# Reading a minibinder interface with an RloB domain protein

The starting design is a 64-residue minibinder that lays its second and third helices against an RloB domain-containing protein from Collinsella. Every structure and binding outcome discussed here is a computational prediction, not a measurement.

Target sequence, possibly a single domain: MSVAKNLKRGKPKKSAGDVLFVAVEGKTEEDYISALRRKYRIPGQRLMIHNVGNGPASEVGRFLKELSGNKRYQGVCSSIDYKWCVADTEWEHGWKDCAARPDEIPSRGSSKTLWALSSASFERWLLLHYVPSPPKVNAKRLAAELSKYLPGYSPQHKGLTDQQASELMERLPVALKHAERIRESGCDNDDAFTDVDLLVRQIVAMNSGPLLQ

Starting binder: SHEELVDEAERIEDPEEALARLAEIFLGILEDFANGAPPVPAELMYREWSLMYEFWRKIERARQ

This is the structural model for those sequences.
């Protein structure tokens, strides 16, 4: 069963709705997810974004495990319905030691981390806003390719301006369509994929309410 | 206010106590929201998580 299919079916309704926690490694990812939160008017209590700074998003797994395993804090993790980490592979295969691509969405409240990986980097997801199939190239080349489409984008200046975020949000339906076609084709591989679309679909669905009933 | 509580928690010297206090504040914010309180500013939620993570890292470094 596809992860996207499970997202649409598995959302029981409460007055507050589901609560998502999203760890990100960089300012660009943070600004992108923040733009989604603003576009869909999601309260900060329902979509929490945490930038791990200089540490890898894999440290978040250890952090969340500490919060769930210690009775002083154990309510924190159970209050979060889904836990996501957004990270780049950078064409280094060590990510398989701590992460895996999702094959199904866990139960609400699960302590399992969902990984929204991009290979080689998050720019692959951003390129899907402009092109149907980004080239299989390394992170530096993906950033250069993105610079051709997103005005003012530079890999040397971390983050997204409000204008850049707005342009990406305008193109979101196109990005999701491109990602769906790649996923349906089965043509991605360890050096050319993104699962950020699965996270984005879940965030977009938060504004739509429950998918069952 | 929740912001004042977070300010006080940030000043706690013992990282284990600071993390525990921040977790209590976080759960209180979520409980209030579930009971119909208006949302707090998103920046406060970001600050809560950043502080909890920073204190957790201090605890982890002290164990090594």
């Amino acid at each position: 069963m596809s992860v996207a299919k499970n997202l649409k079916r598995g959302k029981p309704k409460k007055s507050a709705g589901d609560v998502l926690f999203v760890a990100v490694e960089g300012k660009t990812e943070e600004d992108y997810i923040s733009a989604l939160r603003r576009k869909y008017r999601i309260p900060g209590q329902r979509l929490m974004i945490h930038n791990v700074g200089n540490g890898p998003a894999s440290e978040v797994g250890r952090f969340l495990k500490e919060l769930s395993g210690n009775k002083r804090y154990q309510g924190v993790c159970s209050s979060i319905d889904y836990k996501w980490c957004v990270a780049d592979t950078e064409w280094e295969h060590g990510w398989k030691d701590c992460a895996a691509r999702p094959d199904e969405i866990p139960s609400r409240g699960s302590s399992k981390t969902l990984w929204a990986l991009s290979s080689a980097s998050f720019e692959r997801w951003l390129l899907l806003h402009y092109v149907p199939s980004p080239p299989k190239v390394n992170a530096k080349r993906l950033a250069a390719e993105l610079s051709k489409y997103l005005p003012g984008y530079s890999p040397q200046h971390k983050g997204l301006t409000d204008q850049q975020a707005s342009e990406l949000m305008e193109r979101l339906p196109v990005a999701l369509k491109h990602a769906e076609r790649i996923r349906e084709s089965g043509c991605d591989n360890d050096d050319a994929f993104t699962d950020v679309d699965l996270l984005v679909r879940q965030i977009v669905a938060m504004n739509s309410g429950p998918l069952l009933q | 206010s929740h912001e004042e509580l977070v300010d006080e928690a940030e000043r706690i010297e013992d990282p284990e106590e600071a993390l525990a206090r921040l977790a209590e504040i976080f759960l209180g914010i979520l409980e209030d929201f579930a009971n119909g309180a208006p949302p707090v500013p998103a920046e406060l939620m970001y600050r809560e998580w950043s502080l909890m993570y920073e204190f957790w890292r201090k605890i982890e470094r002290a164990r090594q």

On binder helix 2, Leu19, Ala20 and Ala23 gather around target Tyr73, while Ile29, Leu30 and Phe33 meet the loop bearing target Gln45. On helix 3, Trp49 sits in a largely hydrophobic patch that includes target Phe21, Met48, Phe63 and Leu67. Farther along, Arg57 and Arg63 form salt bridges with target Glu59 and Glu66.

Each step mutates the current lead, the best design so far. Residues belong to the binder unless marked as the target's.

## 1. Glu16Met

Glu16, on helix 2, only grazes target Arg72 and Tyr73. With Glu16Met, the binder is predicted to bind more strongly than the starting design, and it becomes the current lead.

Met16 rests against target Tyr73. Elsewhere, Leu30 gains target Met48 and Tyr53 loses target Val52. A flexible, nonpolar side chain probably suits the aromatic ring better than a carboxylate does.

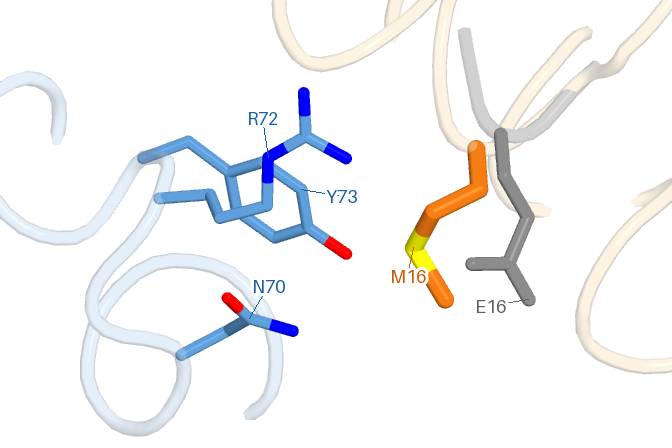
Glu16Met near target Asn70, Arg72 and Tyr73, with the old side chain in gray, the new one in orange and target residues in blue. Each close-up shows one of several predicted models, with close polar atoms joined by dashes; the description keeps to bonds found in a majority of the models.

## 2. Leu27Pro and Pro39Thr

Leu27, on helix 2, lies against target Gly75 and Val76, and Pro39, in the following loop, meets target Pro43. The double mutation is classed as strongly reducing predicted affinity and is dropped.

The variant cannot be placed reliably on the target, so its contacts are unknown. Proline lacks the backbone NH needed for helical hydrogen bonding and may distort helix 2, although Pro39Thr could also contribute.

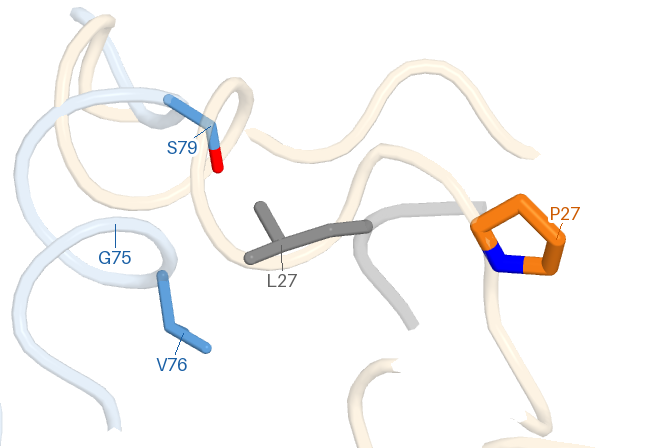
Leu27Pro, with the variant superimposed on the earlier design's pose, near target Gly75, Val76 and Ser79.

## 3. Met52Phe

Met52, on helix 3, leans on target Phe63. The calculations indicate that Met52Phe strongly disfavors complex formation, so methionine stays.

Phe52 keeps that contact and adds target Leu67 and Tyr73. Other contacts appear too, but Glu17 loses its salt bridge to target Arg72, Leu30 leaves target Met48, and Tyr46 leaves target Ile49. The rigid ring may shift how both helices sit, at a cost that outweighs its local gains.

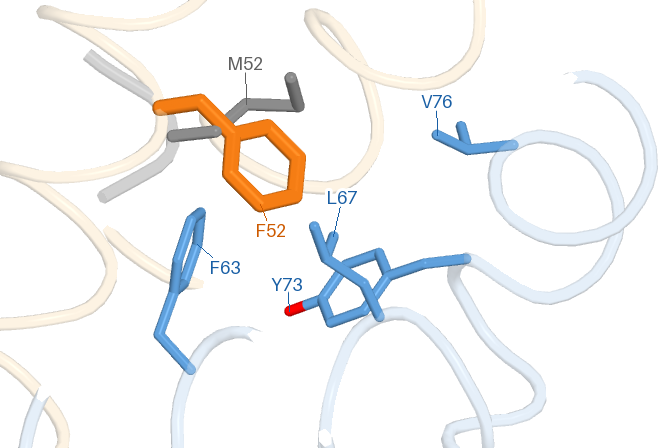
Met52Phe with target Phe63, Leu67, Tyr73 and Val76.

## 4. Phe33Ser and Glu60Asp

Phe33, on helix 2, covers target Pro43, Gln45 and Arg46, while Glu60, on helix 3, sits near the like charge of target Glu66. This variant is predicted to bind far more weakly than the current lead and is set aside.

Asp60 forms a salt bridge with target Arg62, but Ser33 only brushes target Gln45, and Leu30 loses target Met48. Removing the ring from the loop plausibly costs more than the charge pair returns, though neither mutation is tested alone.

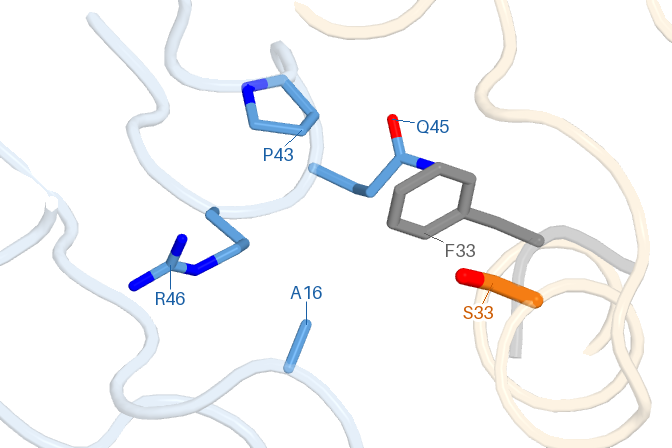
Phe33Ser beside target Ala16, Pro43, Gln45 and Arg46.

## 5. Leu27Phe and Tyr46Lys

In the current lead, Leu27 touches target Gly75 and Val76, and Tyr46, on helix 3, touches target Ile49. The prediction classes this pair as sharply affinity-reducing, and neither mutation is kept.

Phe27 contacts target Leu67 and Val76, Lys46 finds no stable partner, and the bridge from Glu17 to target Arg72 disappears. Extra bulk at position 27 could displace the helix, or a positive charge could be unwelcome at position 46. This step cannot separate the two.

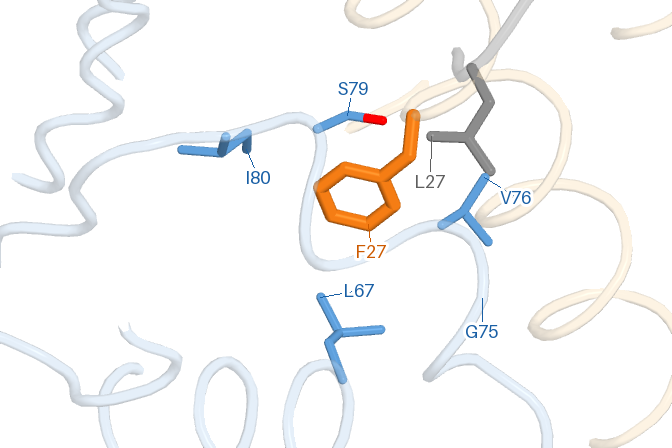
Leu27Phe among target Leu67, Gly75, Val76, Ser79 and Ile80.

## 6. Ala20Gln

Ala20, on helix 2, tucks against target Arg72 and Tyr73. Ala20Gln is computed to make complex formation much less favorable, and the current lead stands.

Gln20 keeps only target Arg72. Tyr53 gains packing with target Val52 and Glu59, but Glu17, Leu30 and Tyr46 lose the same contacts as in step 3. A small side chain here probably lets the helix approach the target closely.

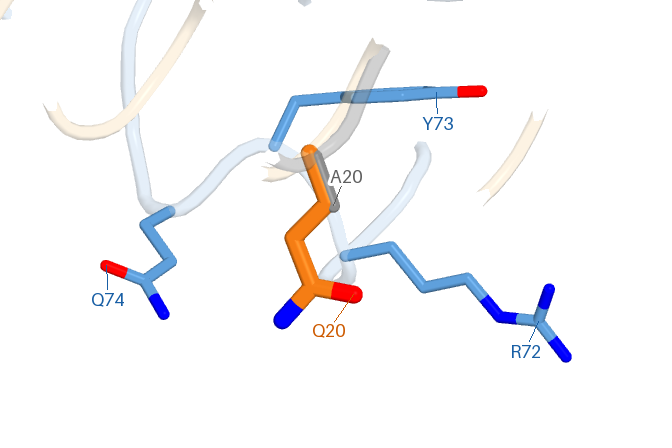
Ala20Gln next to target Arg72, Tyr73 and Gln74.

## 7. Ala34Val

Ala34, near the end of helix 2, makes only glancing contact with target Pro12, Lys13 and Ser15. The Ala34Val binder is expected to bind far more weakly than the current lead and is discarded.

Val34 settles against target Pro12, and Tyr53 gains target Val52. These contacts do not explain the result. One possibility is that valine, being beta-branched, supports the helix less well than alanine.

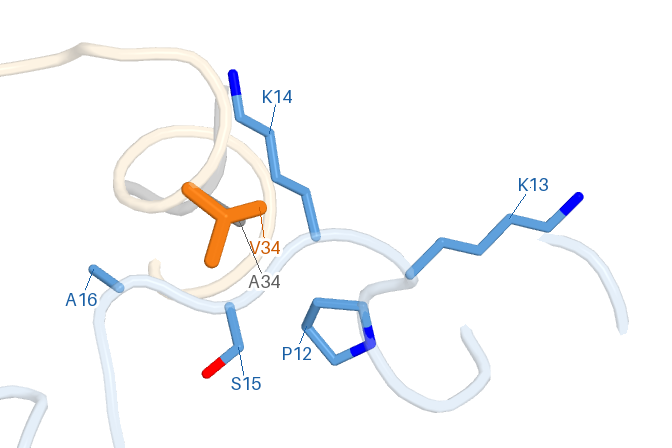
Ala34Val alongside the target segment from Pro12 to Ala16.

## 8. Val40Ser and Tyr46Val

Val40, in the binder's loop, hardly reaches target Gln45, while Tyr46 rests on target Ile49. Together the mutations rate as a large loss of predicted affinity, so both are dropped.

Ser40 hydrogen-bonds to target Gln45, including through the backbone, but Val46 scarcely meets target Ile49. The new bonds may do little more than replace bonds to water, while valine gives up packing and may weaken helix 3. The share of each mutation is unknown.

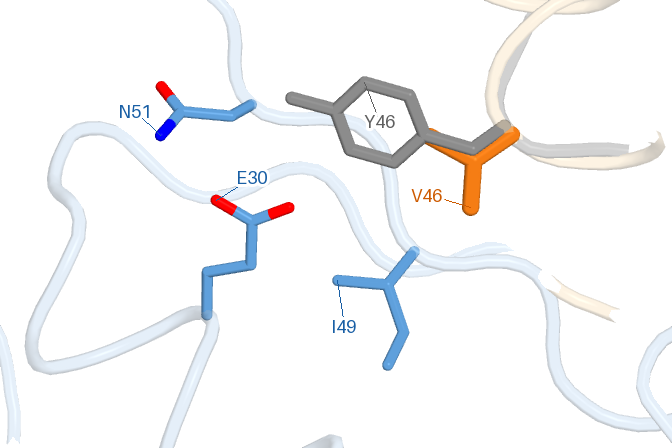
Tyr46Val near target Glu30, Ile49 and Asn51.

## 9. Tyr46Asp

Tyr46, still resting on target Ile49, now changes alone. The calculations indicate that Tyr46Asp favors complex formation, and it joins Glu16Met in the current lead.

Asp46 retains the packing, hydrogen-bonds to the backbone of target Ile49 and forms a salt bridge with target Arg37. A short carboxylate seems well matched to this site. Neither lysine nor valine can supply that combination, which fits steps 5 and 8, although each carries a second mutation.

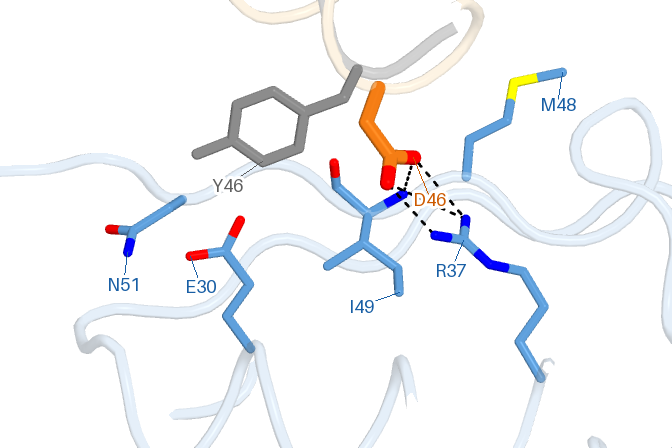
Tyr46Asp with target Glu30, Arg37, Met48, Ile49 and Asn51.

## 10. Ser50His

Binder Ser50, on helix 3, lightly touches target His50. With Ser50His, the binder is predicted to bind about as strongly as the current lead, which stays unchanged.

The new histidine remains just as marginal a contact, and Ala20 loses its packing with target Arg72. Neither side chain at position 50 appears to contribute much.

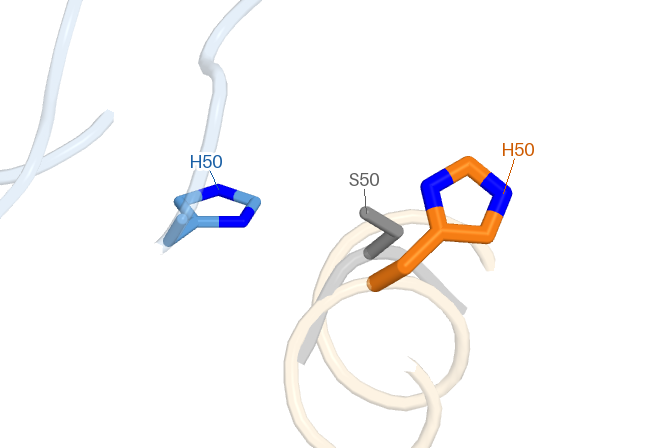
Binder mutation Ser50His beside target His50.

## 11. Glu17Trp

Glu17, on helix 2, only skims target Arg72 in the current lead. Glu17Trp is classed as reducing predicted affinity and is not carried forward.

Trp17 makes no lasting contact with the target, while Leu30 loses target Met48 and Trp49 loses target His50. The glutamate may offer a loose electrostatic attraction that a large ring without a partner cannot replace.

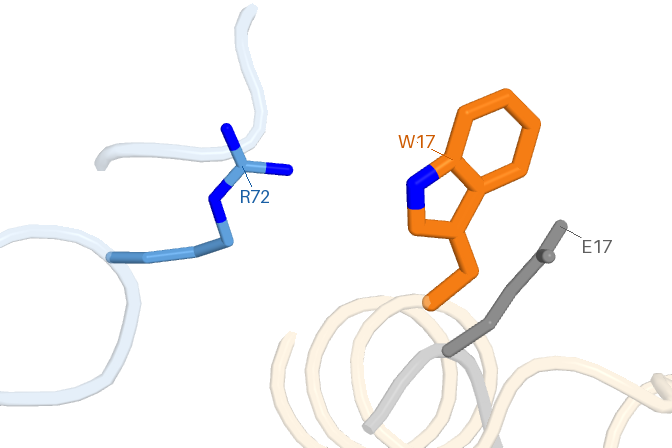
Glu17Trp near target Arg72.

## 12. Leu30Met and Tyr53His

Leu30, on helix 2, contacts target Gln45 and Met48. Tyr53, on helix 3, lies against target His50 and Phe63 and hydrogen-bonds to target Glu59. The pair of mutations is computed to favor complex formation, and both enter the current lead.

Met30 keeps leucine's partners and also reaches target Val19. His53 preserves tyrosine's contacts and adds a hydrogen bond to target His50, while Arg57 gains one to the backbone of target Val52. Longer nonpolar reach and a compact ring with two polar nitrogens may both help, but neither can be credited alone.

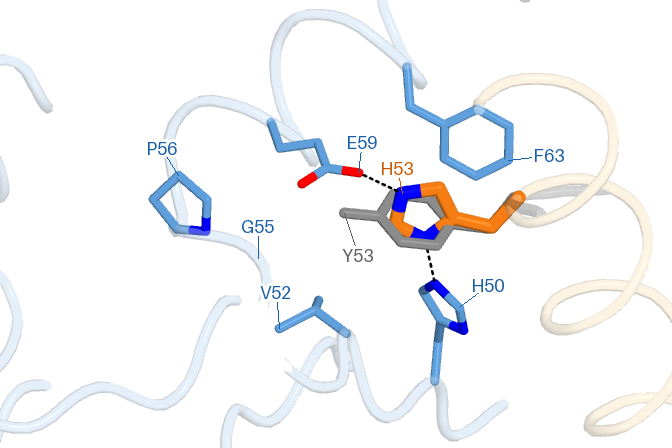
Tyr53His among target His50, Val52, Glu59 and Phe63.

## 13. Leu19His and Phe33Val

On helix 2, Leu19 touches target Leu67 and Tyr73, and Phe33 spans target Pro43, Gln45 and Arg46. This variant is predicted to bind more weakly than the current lead and is set aside.

His19 retains only target Tyr73, and Val33 only target Gln45. Lost nonpolar packing at either end of the helix is a likely cause. As in step 4, a smaller residue 33 accompanies a poorer result, again without being isolated.

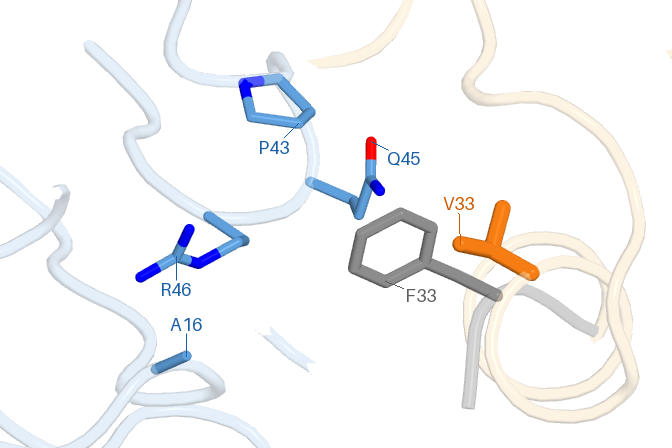
Phe33Val beside target Ala16, Pro43, Gln45 and Arg46.

## 14. Arg57Phe

Arg57, on helix 3, forms a salt bridge with target Glu59 and a hydrogen bond to the backbone of target Val52. The prediction classes Arg57Phe as roughly affinity-neutral, and arginine stays.

Phe57 loses both interactions and merely grazes target Glu59, against which His53 now packs. That packing may compensate, or the arginine's bonds may be worth little in competition with water.

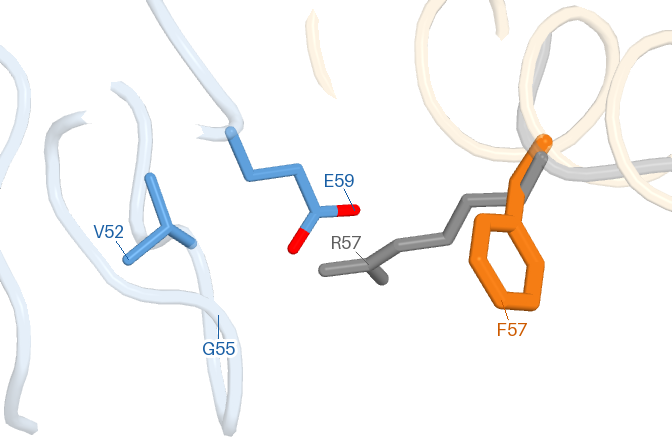
Arg57Phe near target Val52, Gly55 and Glu59.

## 15. Pro39Glu

Pro39, in the loop between helices 2 and 3, sits against target Pro43. The calculations indicate that Pro39Glu is about neutral toward complex formation, and proline is retained.

Glu39 touches the same target residue, suggesting that this contact does not require a proline ring.

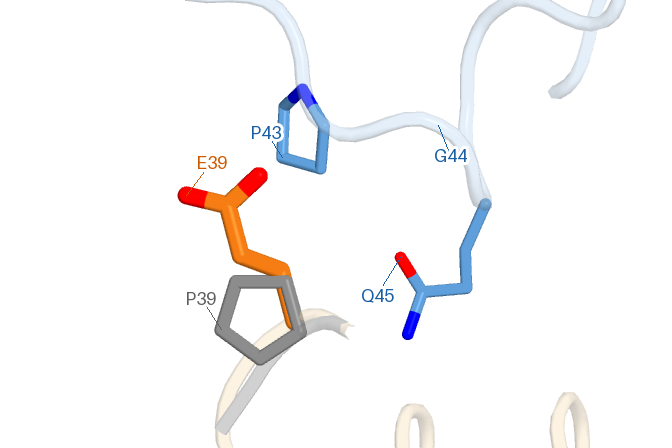
Pro39Glu with target Pro43, Gly44 and Gln45.

## The final design and what the target wants

The best design is the one from step 12, carrying Glu16Met, Leu30Met, Tyr46Asp and Tyr53His. It is predicted to bind far better than the starting design, and its interface is modelled with confidence.

Final binder: SHEELVDEAERIEDPMEALARLAEIFLGIMEDFANGAPPVPAELMDREWSLMHEFWRKIERARQ

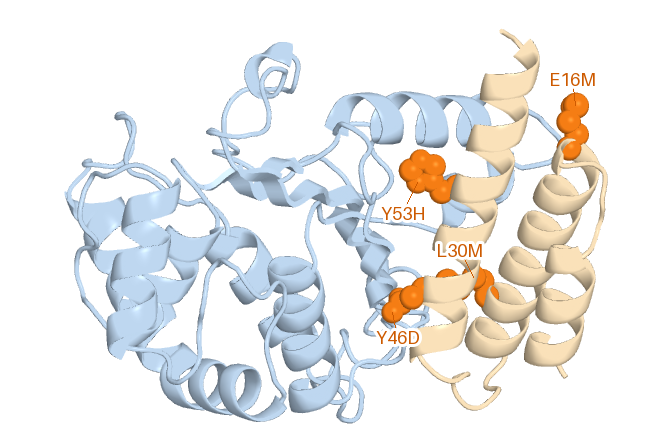
The final complex, with the target in pale blue, the binder in pale orange and side chains that differ from the start as orange spheres.

The predictions favor a hydrophobic center built around Trp49, with Phe26, Leu27, Met52 and Trp56 helping to cover target Met48, Phe63 and Val76. Positions 26, 49 and 56 are never mutated, so their importance is inferred from contacts. Near target Tyr73, the predictions favor a small Ala20 and nonpolar residues at 16 and probably 19, although Met16 is not among the final model's main contacts. The loop around target Gln45 appears to suit a flexible Met30 and a broad aromatic Phe33.

Among polar contacts, the clearest predicted preference is for aspartate at 46, facing target Arg37 and the backbone of target Ile49. Histidine at 53, bonding to target His50 and Glu59, is favored together with Met30. Positions 39, 50 and 57 each tolerate the one substitution tested alone.

The predictions argue against the bulkier residues tried at 17, 20, 34 and 52, even where they add contacts. With less certainty, because the mutations come in pairs, they also argue against proline or phenylalanine at 27, histidine at 19, a small residue at 33, and lysine or valine at 46.